# Editing a minibinder against an EthD family reductase

The target, an EthD family reductase from Arthrobacter yangruifuii: MQTLVVLYGHPLDHDAFRHHFTTVHLPLARNIPGIRNYRHSHQLTGTEGTAPYFALFEADFDDERAMREAMTTAEGQLANADIPHFASGGVTVFTYRR

The starting design, a 91-residue minibinder: MRRRPEVVDVEVVSIEAEPGREMIPVTLRARYGDQVLTVIQVMQRAKFERARGRFRVGDRFTVPASRLGDASPGSIAIAVAQEFLRRAARQ

The binder's third strand pairs with a target strand that runs through Val91 to Tyr96. Its second helix lies against that strand's side chains and reaches the target's Leu7 and Tyr53, while its second strand meets the target's Pro84. All structures and changes in binding described here come from a computational model that scores predicted interfaces, and none is measured. Each variant is built on the best design so far, the incumbent, and compared with it.

## The paired strands and the helix beside them

The first edit is V42L. Binder Val42 forms a backbone hydrogen bond with target Val91 and rests against its side chain. The variant is inferior by the score. Leucine keeps both interactions, but the binder's Gln82 loses its hydrogen bond to target Tyr53, so the cost may lie in a small shift elsewhere in the interface.

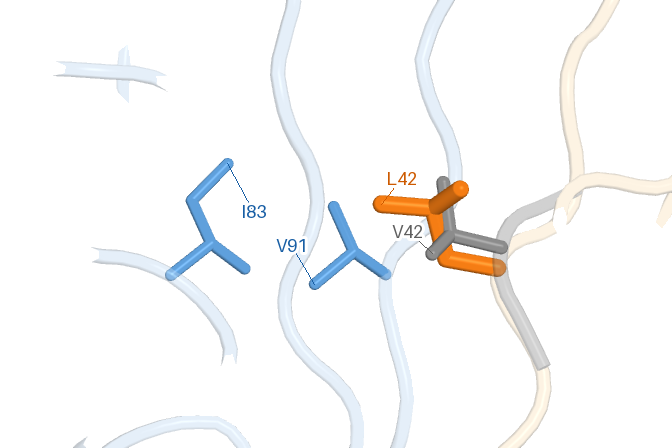
V42L beside target Ile83 and Val91, with the old side chain gray, the new one orange and target residues blue. These views use one predicted model apiece and draw its polar contacts as dashes; the text follows the consensus of the predictions, so the two can differ.

A81I replaces a helix alanine that sits against target Thr92. This is predicted to be severely damaging, and the model cannot place the binder with confidence. A methyl group probably fits where a branched side chain crowds the target strand.

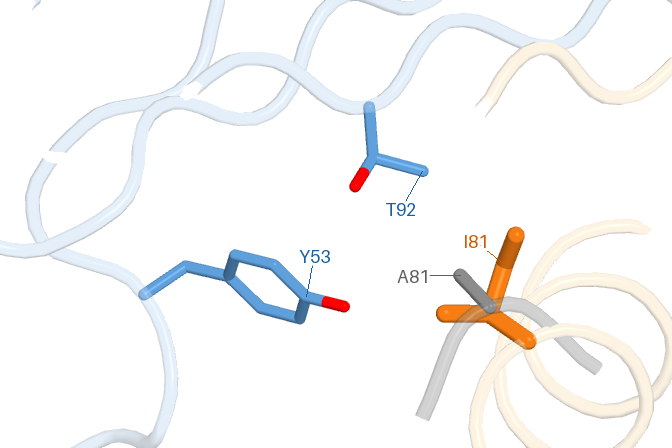
A81I with target Tyr53 and Thr92.

Binder Ile40 pairs with target Val93 through the backbone, and I40W gives it a large aromatic ring. The score puts this variant below the incumbent. Tryptophan keeps the pairing and adds side-chain contact with Val93, but the binder's Ala81 and Gln82 lose their contacts with target Thr92 and Tyr53. Accommodating the ring may displace the helix.

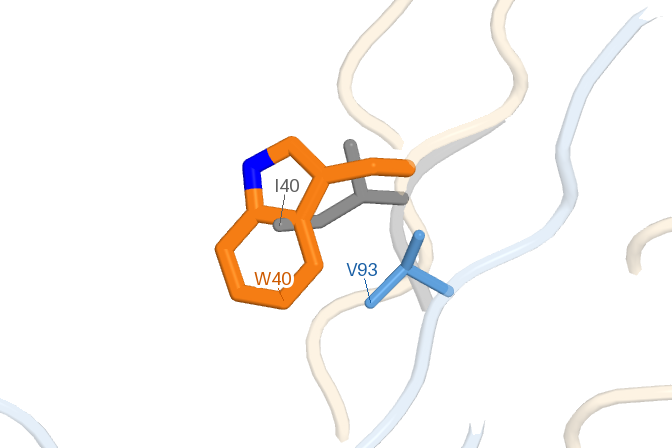
I40W with target Val93.

I78D puts a carboxylate in place of the helix isoleucine that nestles against target Leu7 and Tyr53. The result is far inferior by the score, with no reliable binding arrangement. Aspartate likely gives up hydrophobic contact while bringing a charge to a surface that cannot compensate for its lost water.

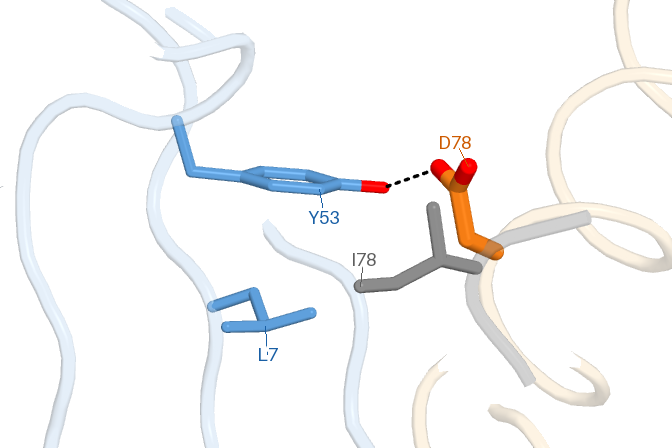
I78D with target Leu7 and Tyr53.

## The Pro84 side, the helix and the central strand

Binder Met23 leans on target Pro84, and M23I exchanges it for another hydrophobic residue. The edit is predicted to be highly damaging, leaving the binder's placement uncertain. Shape may matter here, since methionine is long and flexible whereas isoleucine branches close to the backbone.

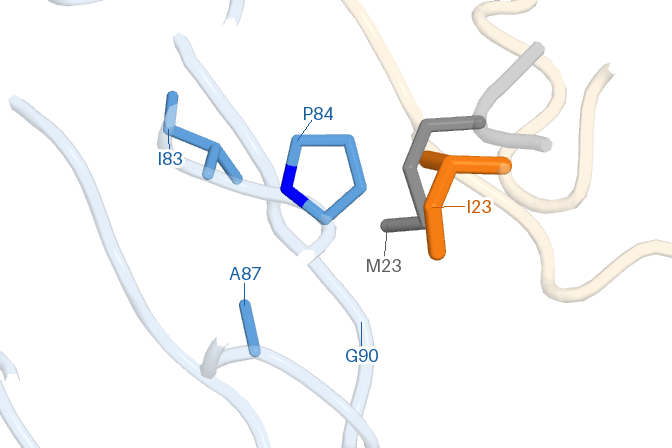
M23I with target Ile83, Pro84, Ala87 and Gly90.

M23Y, I78V and A81Q come together, altering the binder residues that touch target Pro84, Leu7 with Tyr53, and Thr92, respectively. This variant falls far below the incumbent and yields no dependable complex. Two side chains grow and one shrinks, and the loss cannot be assigned to any one of them.

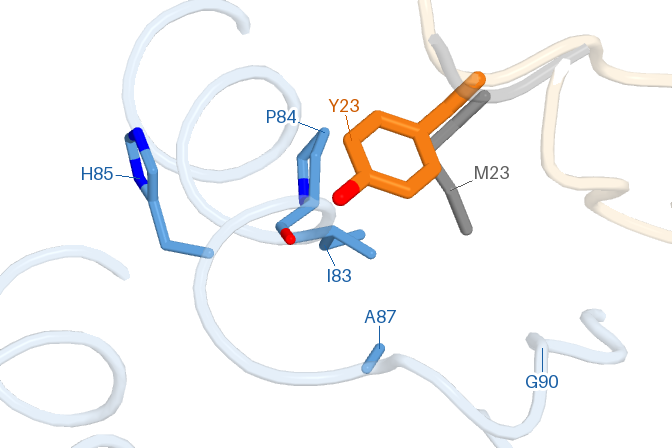
M23Y with target Ile83, Pro84, His85, Ala87 and Gly90, the variant superimposed on the earlier design's pose.

V42H returns to the binder valine that pairs with and touches target Val91. It is superior by the score, and the variant becomes the incumbent. Histidine retains the backbone bond and the side-chain contact. Leucine did too, so these contacts do not explain the difference, though a flat, partly polar ring may suit this spot better.

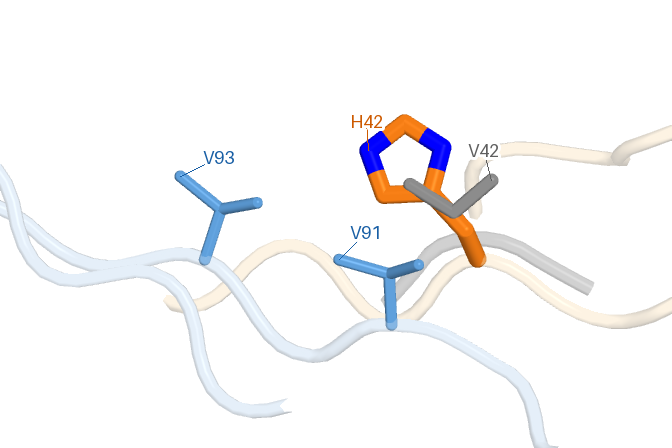
V42H with target Val91 and Val93.

The next variant combines I40W, P73L and Q82H. Binder Ile40 pairs with target Val93, Pro73 lies against Tyr96, and Gln82 now touches Pro52 and Tyr53 while hydrogen bonding to the latter. The combination is predicted to be very damaging, and no convincing arrangement emerges. I40W was unfavorable alone in the starting design, but the other edits' shares are unknown.

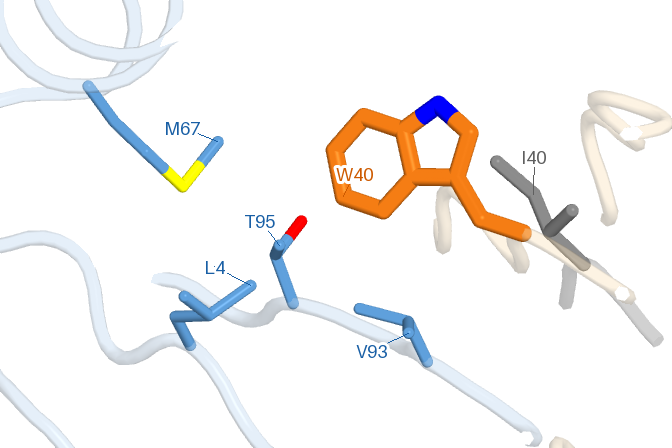
I40W with target Leu4, Met67, Val93 and Thr95.

## Polar contacts and the Phe94 face

Q82D shortens and charges the binder glutamine that meets target Pro52 and Tyr53. By the score, it is greatly inferior. Aspartate makes no persistent target contact, and the binder also loses the contacts of Gln44 with target Ser88 and Ala81 with target Thr92. The new side chain may be too short to reach, or its charge may be unwelcome.

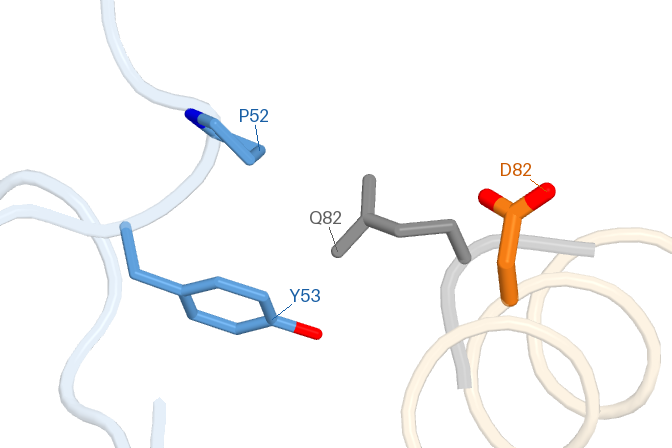
Q82D with target Pro52 and Tyr53.

Binder Gln41 hydrogen bonds to the backbone of target Val91 and to Thr92. Changing it with Q41F is predicted to do severe damage, and the model no longer settles on a trustworthy complex. Phenylalanine has no side-chain donor or acceptor, so it probably leaves those polar groups without a partner.

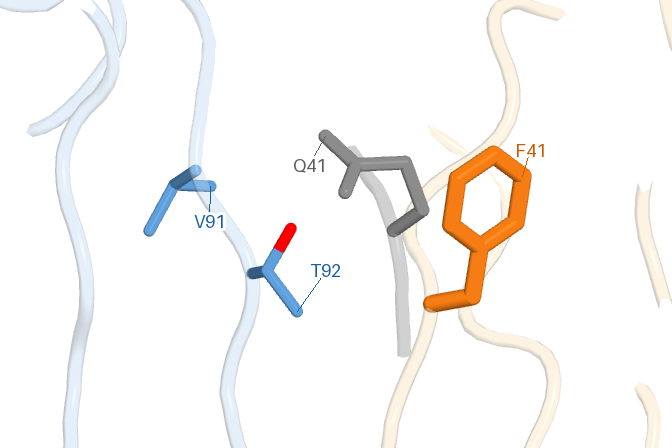
Q41F with target Val91 and Thr92.

I40R, A77M and I78V change the binder residue paired with target Val93, the alanine against Phe94, and the isoleucine against Leu7 and Tyr53. Together they are far inferior by the score, and the binder's position is unresolved. Added charge, crowding and reduced hydrophobic contact are all plausible causes that this variant cannot separate.

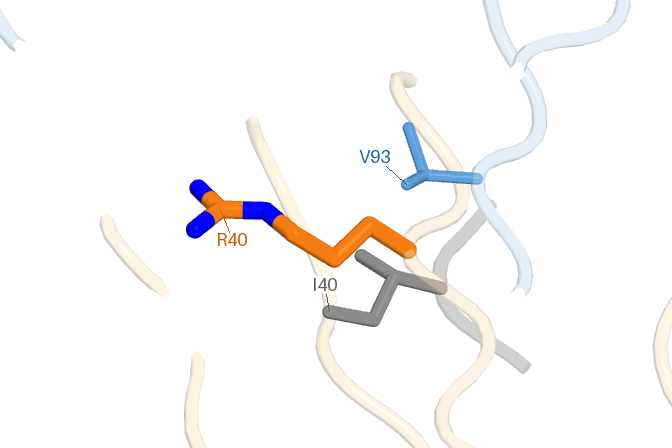
I40R with target Val93.

A77L alone enlarges the binder alanine facing target Phe94. Again the predicted damage is large and the placement unreliable. As at position 81, a small side chain seems to let the helix approach the target closely.

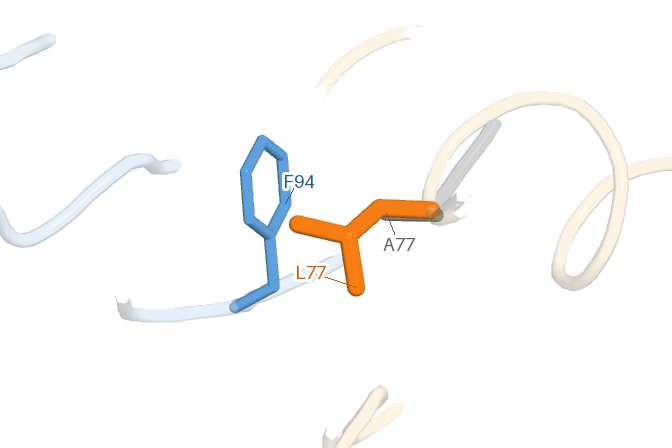
A77L with target Phe94, the variant superimposed on the earlier design's pose.

## The rim of the interface

Binder Glu22, in a loop, only grazes target Pro84. With E22Y, the design is inferior by the score. Tyrosine does settle against Pro84, a common pairing of aromatic ring and proline, so the contacts do not account for the decline. An extra contact need not improve a design.

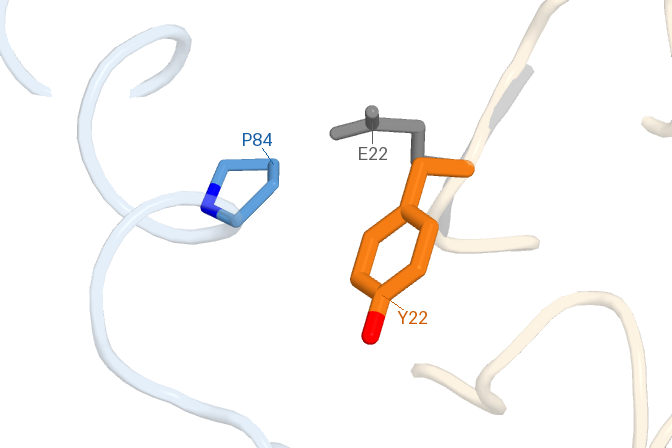
E22Y with target Pro84.

V39L lengthens a binder strand residue that just brushes target Thr92, Val93 and Phe94. The edit is predicted to be advantageous and joins His42 in the incumbent. Leu39 now reaches Phe94, and the binder's Leu37 gains contact with the same ring. The two leucines probably cover this hydrophobic surface more fully.

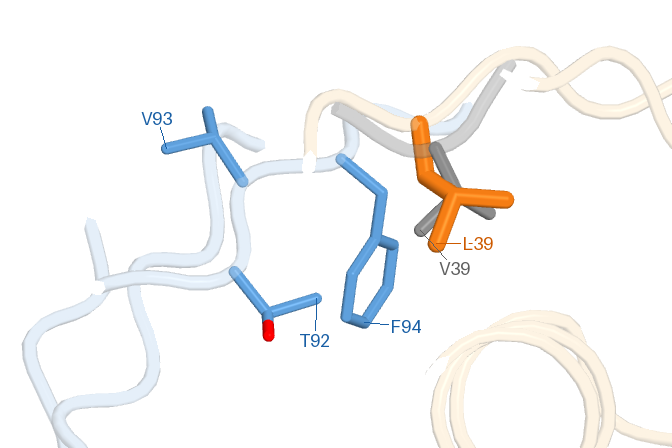
V39L with target Thr92, Val93 and Phe94.

Binder Gln44 touches target Ser88 and hydrogen bonds to its backbone. Q44F, made on the Leu39 incumbent, is far inferior by the score. Phenylalanine finds no stable target contact, and the bond from binder Gln82 to target Tyr53 disappears. In this background, the ring apparently offers nothing in exchange for the lost hydrogen bond.

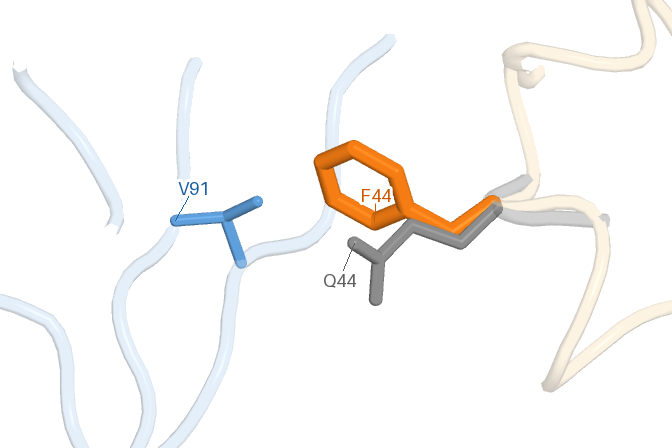
Q44F with target Val91, the old binder superimposed on the new pose.

The following variant joins A30V, L39V and Q44F. Binder Ala30 has no lasting target contact, Leu39 touches Phe94, and Gln44 bonds to Ser88. The set is predicted to be advantageous and becomes the incumbent, carrying Val30, His42 and Phe44 with valine restored at 39.

Phe44 now lies against target Ser88, binder Met23 also reaches Val91, and binder Thr38 adds a backbone bond to Thr95, extending the strand pairing. Val30 stays off the target, positions 37 and 39 give up their packing against Phe94, and Gln82 loses its bond to Tyr53. The edits may reseat the binder together, but none can be credited alone. The effect of Q44F evidently depends on the surrounding sequence.

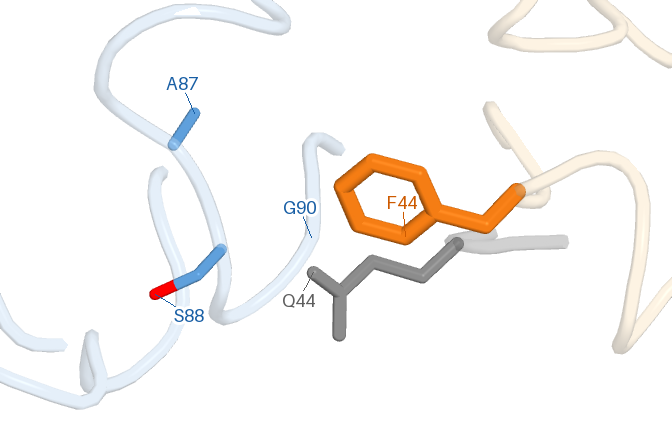
Q44F with target Ala87, Ser88 and Gly90.

## The helix and its surrounding contacts

P73A, I78G and E83Y all alter the binder's second helix, where Pro73 touches target Tyr96, Ile78 touches Leu7 and Tyr53, and Glu83 has no consistent partner. The variant is greatly inferior by the score. Ala73 meets Phe94 and Tyr96, Gly78 bonds to Tyr53 through its backbone, and Tyr83 remains unengaged. Binder Phe44 gains target Pro84 and Ala87, and Ala81 regains Thr92, but the Met23–Val91 contact and Thr38–Thr95 bond vanish. Losing these and the isoleucine side chain may outweigh the gains, although no edit is isolated.

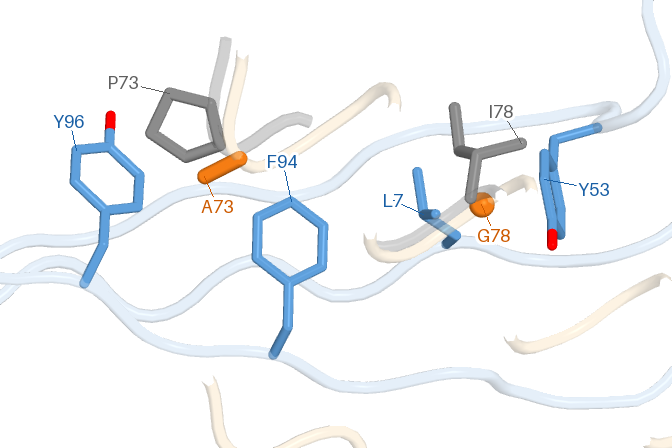
P73A and I78G with target Leu7, Tyr53, Phe94 and Tyr96.

E22Q, F44L and A81S change binder Glu22, now resting on target Pro84, Phe44, against Ser88, and Ala81, which lightly touches Tyr53 and Thr92. The predicted effect is strongly damaging. The binder sits in a different orientation, with Gln22 and Leu44 off the target and Ser81 against Phe94. Even conservative edits can apparently rearrange this interface when combined.

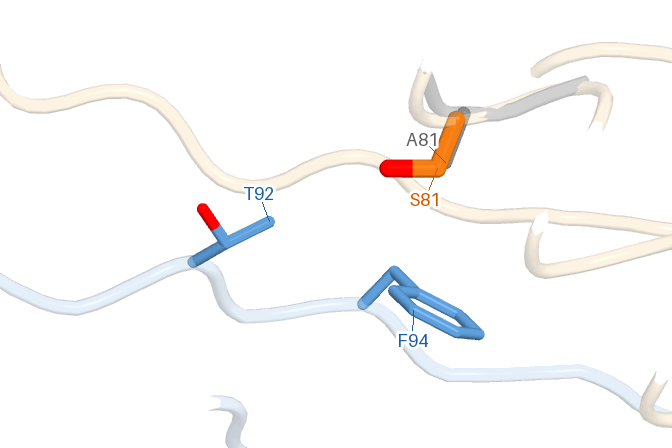
A81S with target Thr92 and Phe94, the old binder superimposed on the new pose.

## What the target wants from a binder

The best design overall carries A30V, V42H and Q44F. It is far superior to the start by the score, and its interface is predicted with confidence.

Its sequence: MRRRPEVVDVEVVSIEAEPGREMIPVTLRVRYGDQVLTVIQHMFRAKFERARGRFRVGDRFTVPASRLGDASPGSIAIAVAQEFLRRAARQ

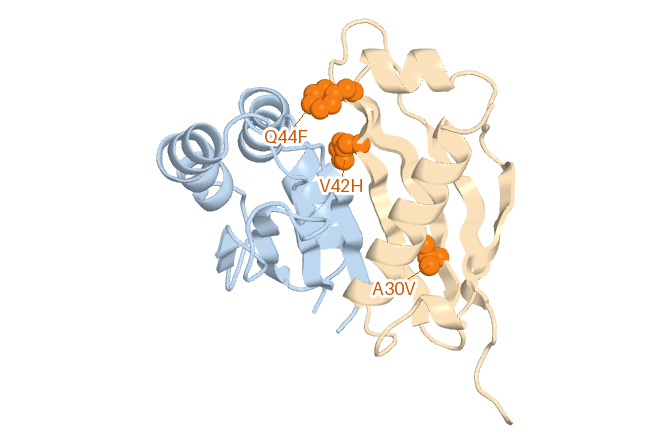
The final complex, with the target pale blue, the binder pale orange and side chains that differ from the start as orange spheres.

The predictions favor a binder strand paired along the target's, with binder Thr38, Ile40 and His42 bonding through their backbones to Thr95, Val93 and Val91. Position 41 is best left a glutamine that can hydrogen bond to Val91 and Thr92. At 42, histidine is preferred to valine, and valine to leucine.

On the binder's helix, the predictions favor small residues at 77 and 81, facing target Phe94 and Thr92, and hydrophobic isoleucine at 78 against Leu7 and Tyr53. Binder Pro73 and Leu37 cover target Tyr96, while Glu22 and the flexible Met23 meet Pro84. Leucine at 39 and phenylalanine at 44 each appear in an improved design, but the phenylalanine is favored only alongside Val30 and Val39.

The model disfavors bulky residues at 77 and 81, aspartate at 78 or 82, isoleucine at 23, and aromatic replacements at 22, 40 and 41. A new contact is best judged by what happens to the rest of the interface.